Designing a minibinder for an Amycolatopsis DUF6998 protein

The surface covered by the binder is a stretch of largely nonpolar helix near the target's N-terminus, together with neighbouring loops and strands that carry both aromatic and polar side chains. The target is a DUF6998 domain-containing protein from an unclassified Amycolatopsis, and the binder has 64 residues in three helices.

Target sequence: MDTDSLRAASVPDLLGYYAAILQELRRREVIRTGNAPLGDYAEYLTARVYEGELEPNSVKSYDLESKDGKRVQVKARIVGPNTGAGAIFSVFRSFDFDIAVLIAFDHATYEVLWAREVPAADIEAAGSFSAHVNGHRIRIAAGKHLGTDITPRFKAILSA

Starting binder: DDEEAEAEIAAAQKEFKEFMERAEKAAKEGDGSITLFDVLLKIINFHNFLETYGRTELFYAFFQ

Modelled complex:
């Protein structure tokens, strides 16, 4: 279906193909919303790693509660060769959570490149406040060195 | 810096637009160098990028 399908594809056809992919991911319960899928996928993986329960969307200031009762905020970003040194995770609007999980995914394969478990206080200390977005920014490069390396835990659930 | 973020978004929009134009041209000319998988990967990456910056309206606007 590769090259011949593209040649026949209109813009509506391309949008239809993308919508079908998202619908199948929702059917598999890998994603839960109609939003861009990375955040939902990252939350799905993190819930499996922490044996936790995802919170309903837009209800809590954190994404899931771990088996041990930790409130977890998940941040994910696609990373590739053109990702600049100043690239950020999405802003933190509050620190009303116990730990953040920061995950970088490969832009071509969507494999987990690295993941970090970081206490909320360490995110707040390492980040910088931006009045424009009314929140704290943290760069991907800075996040890669915070907290505890939990990359192997993510790779283990993906290879099971 | 907010200006850096806007510059990144503008660059991503330009790159995405140019890629989609190349893909459409390649398809019309029967050139198989850009596959459906390549196009879909660019679409999902652009969507995720815009979500990171809270600008997904720009994703939907591109296809209108």
């Amino acid at each position: 279906m590769d090259t011949d399908s593209l040649r026949a594809a209109s813009v509506p056809d391309l949008l239809g193909y993308y919508a079908a992919i998202l619908q199948e991911l929702r059917r598999r319960e890998v994603i839960r919303t109609g939003n861009a899928p990375l955040g939902d996928y990252a939350e799905y993986l993190t819930a499996r790693v922490y044996e936790g329960e995802l919170e309903p969307n837009s209800v809590k200031s954190y994404d899931l509660e771990s088996k041990d009762g930790k409130r977890v905020q998940v941040k994910a970003r696609i990373v590739g060769p053109n990702t600049g040194a100043g690239a950020i995770f999405s802003v933190f609007r509050s620190f009303d959570f116990d730990i953040a999980v920061l995950i970088a995914f490969d832009h071509a394969t969507y494999e987990v490149l690295w993941a970090r478990e970081v206490p909320a206080a360490d995110i707040e200390a390492a980040g910088s406040f931006s009045a424009h977005v009314n929140g704290h920014r943290i760069r991907i490069a800075a996040g890669k060195h915070l907290g505890t390396d939990i990359t192997p835990r993510f790779k283990a659930i993906l290879s099971a | 810096d907010d200006e850096e973020a806007e510059a990144e978004i503008a660059a991503a929009q330009k790159e995405f637009k140019e890629f989609m134009e190349r893909a459409e041209k390649a398809a019309k000319e029967g050139d198989g160098s850009i596959t459906l998988f390549d196009v879909l990967l660019k679409i999902i990456n652009f969507h995720n990028f815009l979500e990171t910056y809270g600008r997904t309206e720009l994703f939907y606007a591109f296809f209108q």

All structures and binding outcomes here are computational estimates, and none has been measured. Mutations are always in the binder. Each design is built from and compared with the baseline, the best design so far.

1. L40I and N48D both fall in helix 2, where L40 touches target I21, and N48 lies against target P37 and L38 while hydrogen bonding to Y110 and the L38 backbone. The result is a poorer predicted binder, with no reliable placement on the target. Aspartate lacks asparagine's hydrogen bond donor, which may matter, but the change at 40 could also be responsible.

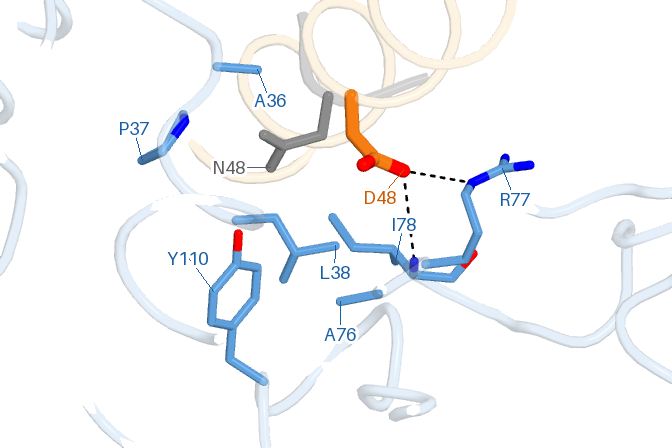
N48D near target P37, L38 and Y110, with the old side chain in gray, the new one in orange and target residues in blue. In every panel, a dashed line is a polar contact in that particular model; the text follows the consensus of the predictions, so the two can differ.

2. L40V shortens the side chain resting on target I21, and T52D replaces a threonine lying against target R77. The modelled interface deteriorates sharply, and no binding arrangement is trustworthy. An acid near an arginine does not guarantee a gain, though the smaller valine may be at fault.

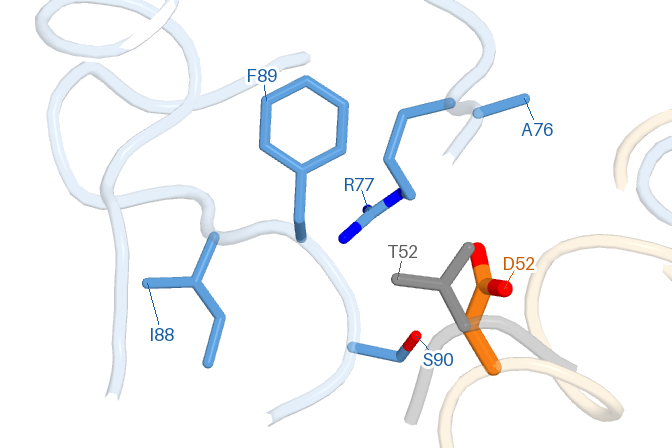
T52D beside target R77, I88 and S90.

3. M20V alters a helix 1 methionine that grazes target L14, and F63Y alters a helix 3 ring that contacts target V11 and L15. Predicted binding is essentially unchanged, so the baseline stays. V20 brushes target V11 and Y63 keeps L15, while binder E24 gains contact with V11 and binder D2 bonds to target S130. These shifts seem to balance out.

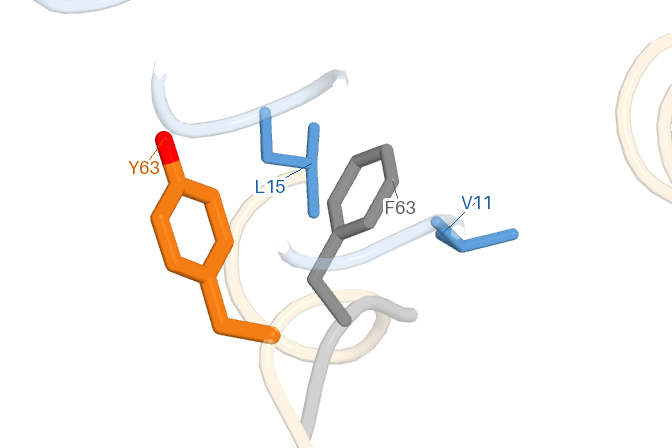
F63Y next to target V11 and L15.

4. E8K reverses a charge that only skims target A87, and I43L reshapes a side chain resting on target Y18. This is a much poorer predicted binder. Without a dependable model of the complex, the effects of charge and shape cannot be separated.

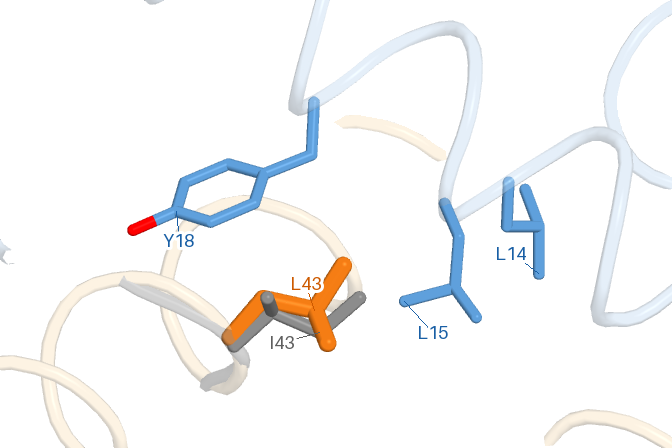
I43L facing target L14, L15 and Y18.

5. M20W enlarges the residue at the fringe of target L14, while F59V removes a helix 3 ring that leans on target Y18. The modelled interface deteriorates. W20 reaches target V11, but V59 has no lasting contact and binder A27 loses target R7. Plausibly, the new packing does not make up for what is lost.

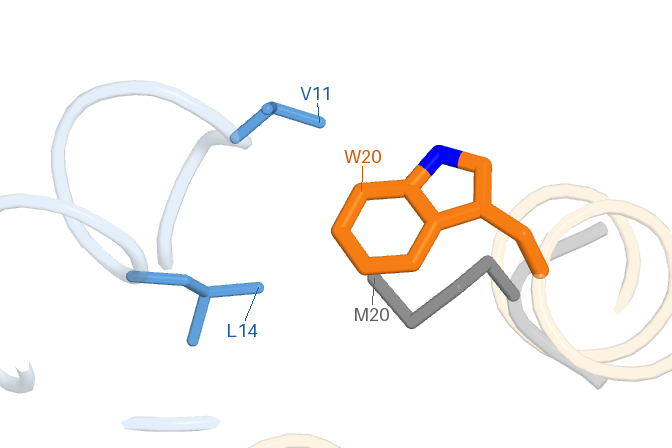
M20W near target V11 and L14.

6. L41K alone puts a charge in place of a helix 2 leucine that sits against target A108 and Y110. The design is a poorer predicted binder, and its position on the target is uncertain. Burying lysine costs it its surrounding water, a likely penalty on this nonpolar patch.

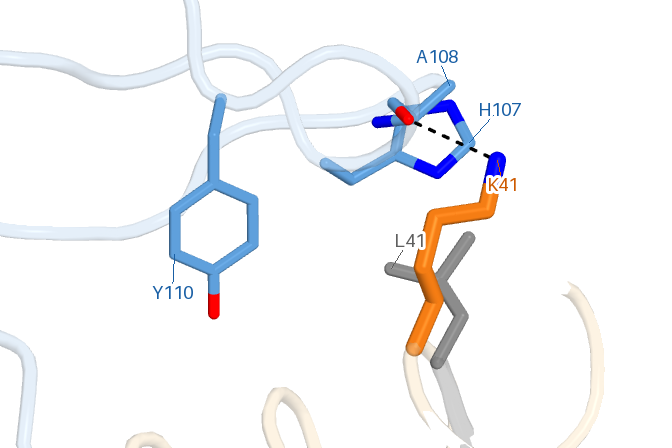
L41K with target H107, A108 and Y110.

7. E4W replaces a glutamate near the start of helix 1 that has no consistent target contact. The modelled interface improves, and this design becomes the baseline. W4 lies on target G86 and A87. Their small size probably leaves the loop exposed enough for a broad, flat ring to settle against it.

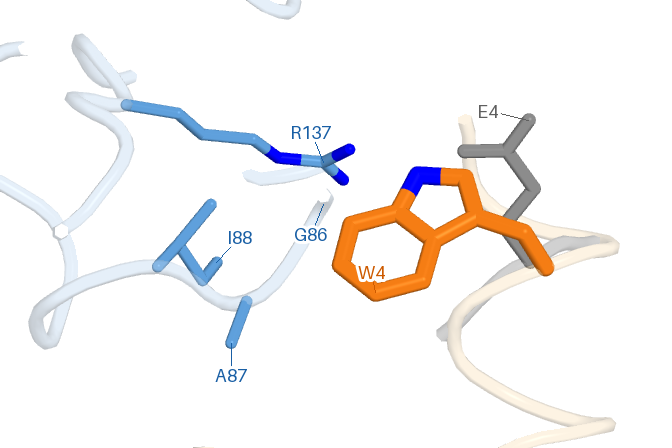
E4W by target G86, A87 and I88.

8. I44L rearranges a helix 2 side chain nestled among target Y18, P37 and Y110. The modelled interface holds level, and the mutation is not kept. L44 has the same partners, although binder V39 loses target L6 and binder N48 loses P37. The site apparently accepts either branching pattern.

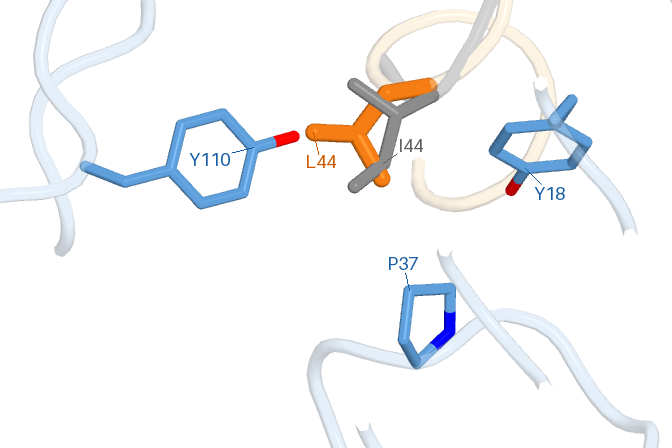
I44L among target Y18, P37 and Y110.

9. N45R lengthens a helix 2 residue that hydrogen bonds to target Y110 and the backbone of H107. Predicted binding is far poorer, and no convincing complex emerges. Arginine is probably too long to reproduce the close bonds of a compact amide.

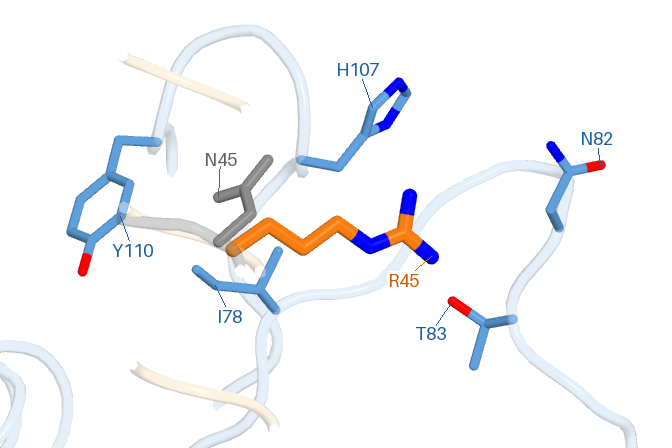
N45R near target H107 and Y110.

10. V39I adds a methyl group to a helix 2 side chain touching target L6 and L14. The design is neither a better nor a poorer predicted binder and is set aside. I39 meets the same leucines, while binder A27 loses contact with L6. The extra carbon seems to fit without adding anything useful.

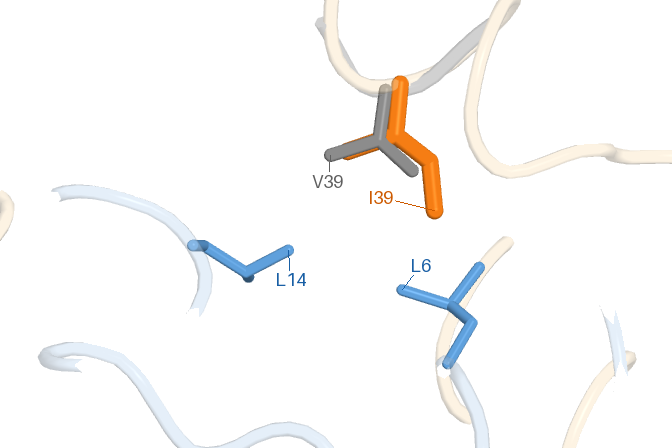
V39I against target L6 and L14.

11. I43M and I44M exchange adjacent isoleucines, the first touching target Y18 and the second Y18, P37 and Y110. The pair gives a better predicted binder and joins W4 in the baseline. M43 spans target L14, L15 and Y18, while M44 retains the old partners. Binder L36 and L40 gain contact with target L6 and Y17 respectively, and binder E15 bonds to target N82. Flexible, unbranched chains may follow this surface more closely, although neither mutation is tested alone.

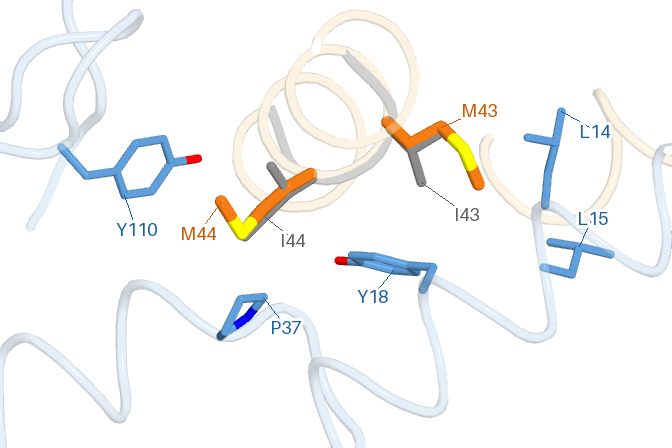
I43M and I44M with target L14, L15, Y18, P37 and Y110.

12. I34R changes a loop residue lightly touching target T3 and L6, and M44F puts a ring where methionine meets target Y18, P37 and Y110. The modelled interface deteriorates severely, leaving no credible binding geometry. A rigid ring may crowd a site that accepts aliphatic chains, or arginine may disturb the binder's loop.

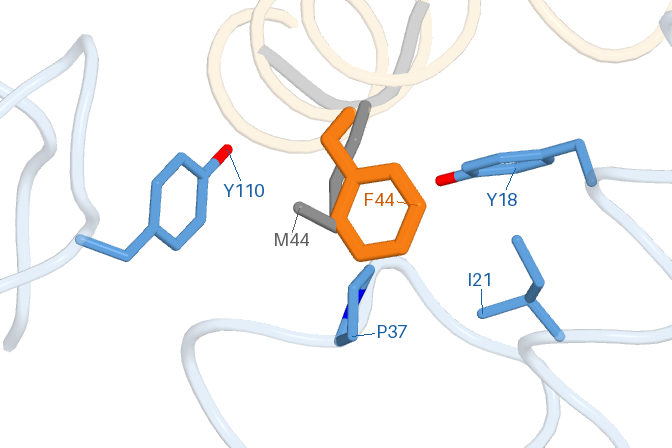
M44F amid target Y18, I21, P37 and Y110.

13. E15I replaces the helix 1 glutamate bonded to target N82, and D31G removes a loop side chain that brushes target T3. Predicted binding stays about the same, and neither mutation is carried forward. I15 rests against N82, and G31 makes no steady contact. The hydrogen bond therefore looks replaceable.

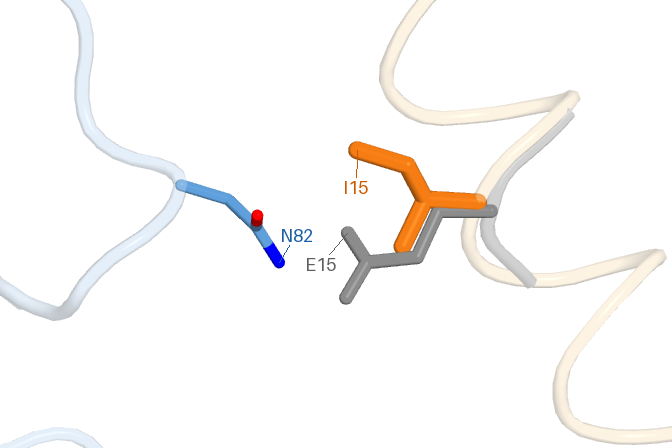
E15I beside target N82.

14. L36Y introduces an aromatic ring in helix 2, where leucine contacts target M1, L6 and Y17. This is a poorer predicted binder. Y36 keeps M1 and Y17 but trades L6 for L14, and binder E8 forms a salt bridge with target R77. The ring probably fits less snugly than leucine, and the new ion pair does not compensate.

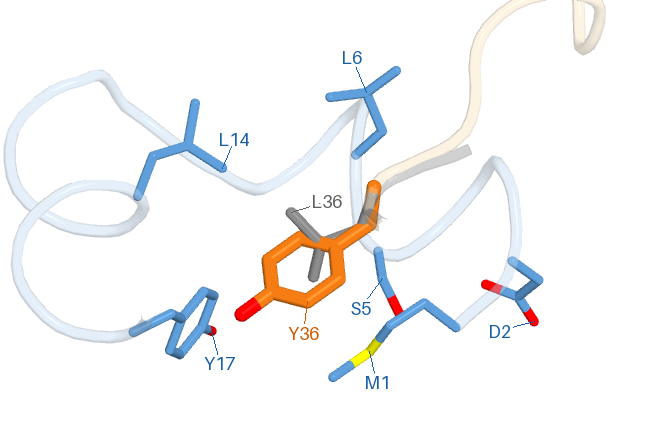
L36Y near target M1, L6, L14 and Y17.

15. D2F removes a helix 1 aspartate that touches target H132 and pairs with R137. N48K replaces the amide that sits on target P37 and bonds to Y110 and the L38 backbone. The modelled interface deteriorates greatly, and the binder cannot be placed with confidence. Both mutations remove specific polar interactions, so either could explain the loss.

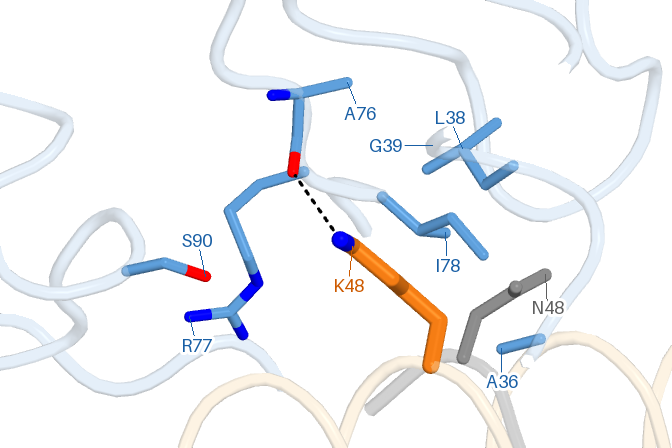
N48K near target A36, L38 and R77.

16. M43G strips away the side chain covering target L14, L15 and Y18, and Y53A removes a helix 2 ring lying on target I88. The outcome is a far poorer predicted binder with no well-defined complex. Both mutations give up packing surface, and glycine may also destabilize the helix.

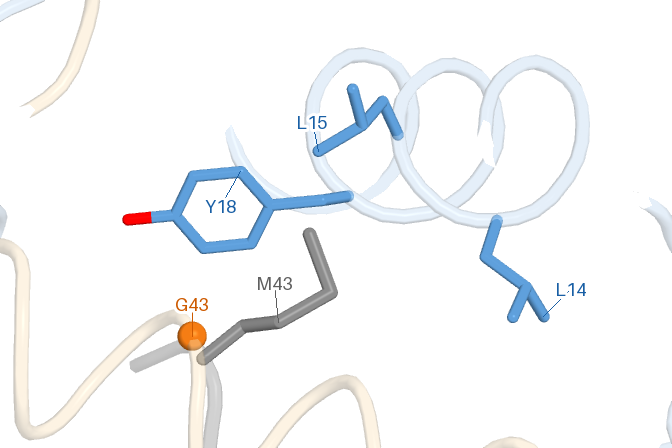
M43G opposite target L14, L15 and Y18.

17. G32S adds a side chain in the loop near target T3, and L41V shortens the leucine against target A108 and Y110. The modelled interface deteriorates. S32 only skims T3, as glycine did, whereas V41 loses Y110 and merely grazes H107 and A108. Binder L36 also loses target L6. Together with L41K, this suggests that position 41 needs both reach and nonpolar character, though G32S may contribute.

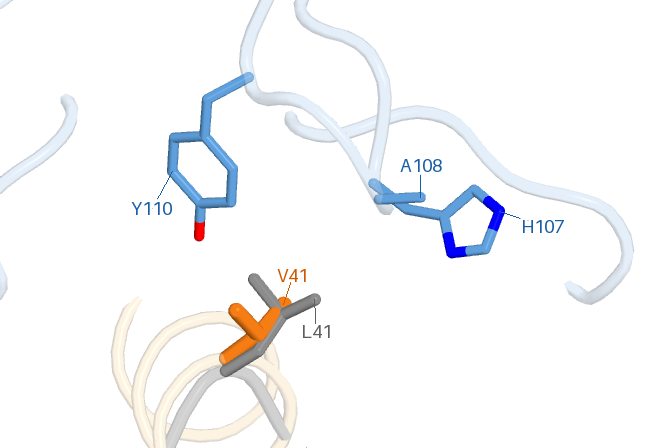
L41V beside target H107, A108 and Y110.

18. L36F replaces the leucine contacting target M1, L6 and Y17, and T52E replaces the threonine against target R77 and S90. Predicted binding is much poorer. F36 touches L14 and Y17 but loses M1 and L6, while E52 stays on R77 and bonds to the S90 backbone. The loss of L6 echoes L36Y and suggests that rings fit badly here, but the glutamate may share the blame.

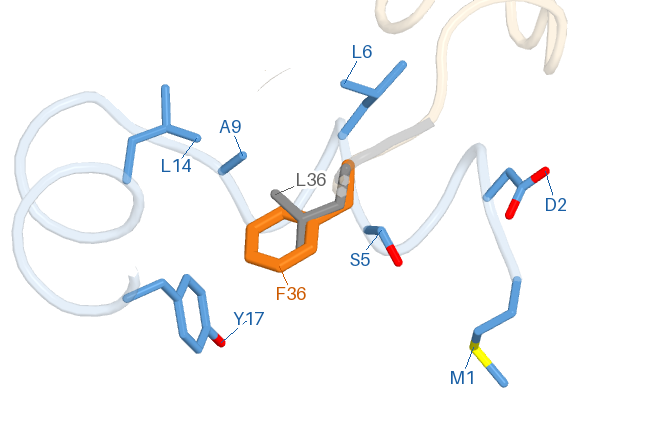
L36F with target M1, L6, L14 and Y17.

19. A11R and A12G change neighbouring helix 1 alanines, neither of which has a regular target contact. The design is a better predicted binder and becomes the baseline. R11 hydrogen bonds to the backbone of target N82, while G12 makes no steady contact. Binder E15 loses its bond to N82, and binder D2 gains one to target H132. Arginine's reach offers a plausible explanation, but an indirect role for glycine cannot be excluded.

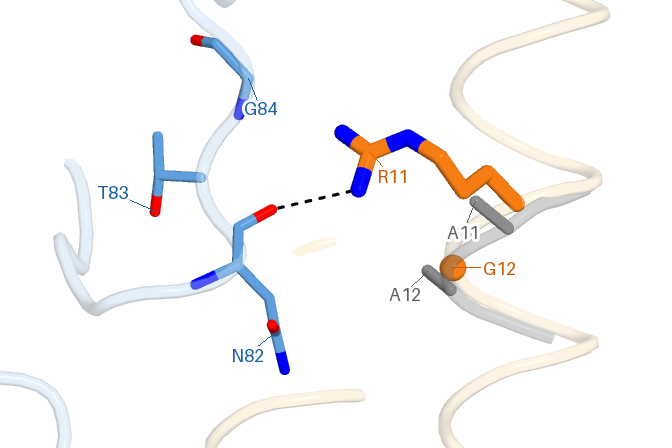
A11R and A12G near target N82, T83 and G84.

The best design overall is design 19, which carries E4W, A11R, A12G, I43M and I44M. It is a far better predicted binder than the starting sequence, and its interface is modelled with confidence.

Final binder: DDEWAEAEIARGQKEFKEFMERAEKAAKEGDGSITLFDVLLKMMNFHNFLETYGRTELFYAFFQ

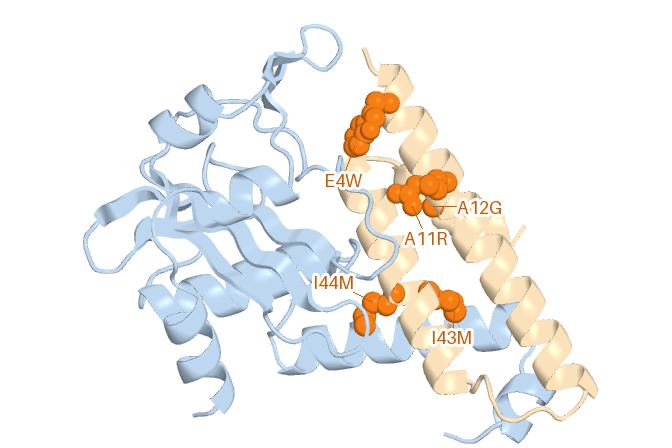
The final complex, with the target in pale blue, the binder in pale orange and side chains that differ from the start as orange spheres.

The predictions favor an interface built on binder helix 2, with aliphatic side chains against the target's nonpolar surface. That means leucine at 36, 40 and 41, valine or isoleucine at 39, and methionines at 43 and 44 around target Y18. Compact amides at 45 and 48 supply hydrogen bonds to target Y110 and nearby backbone. On helix 1, the models favor tryptophan at 4 on the target's G86–I88 stretch, and arginine at 11, tested only with glycine at 12, reaching target N82. Binder D2 pairs with target R137, and the rings of binder Y53, F59 and F63 add packing.

The clearest things to avoid, by prediction, are tyrosine at 36, lysine at 41 and arginine at 45. Evidence from paired mutations argues less firmly against phenylalanine at 36 or 44, charges at 48, acids at 52, loss of the aspartate at 2, and smaller side chains at 40, 41, 43, 53 or 59.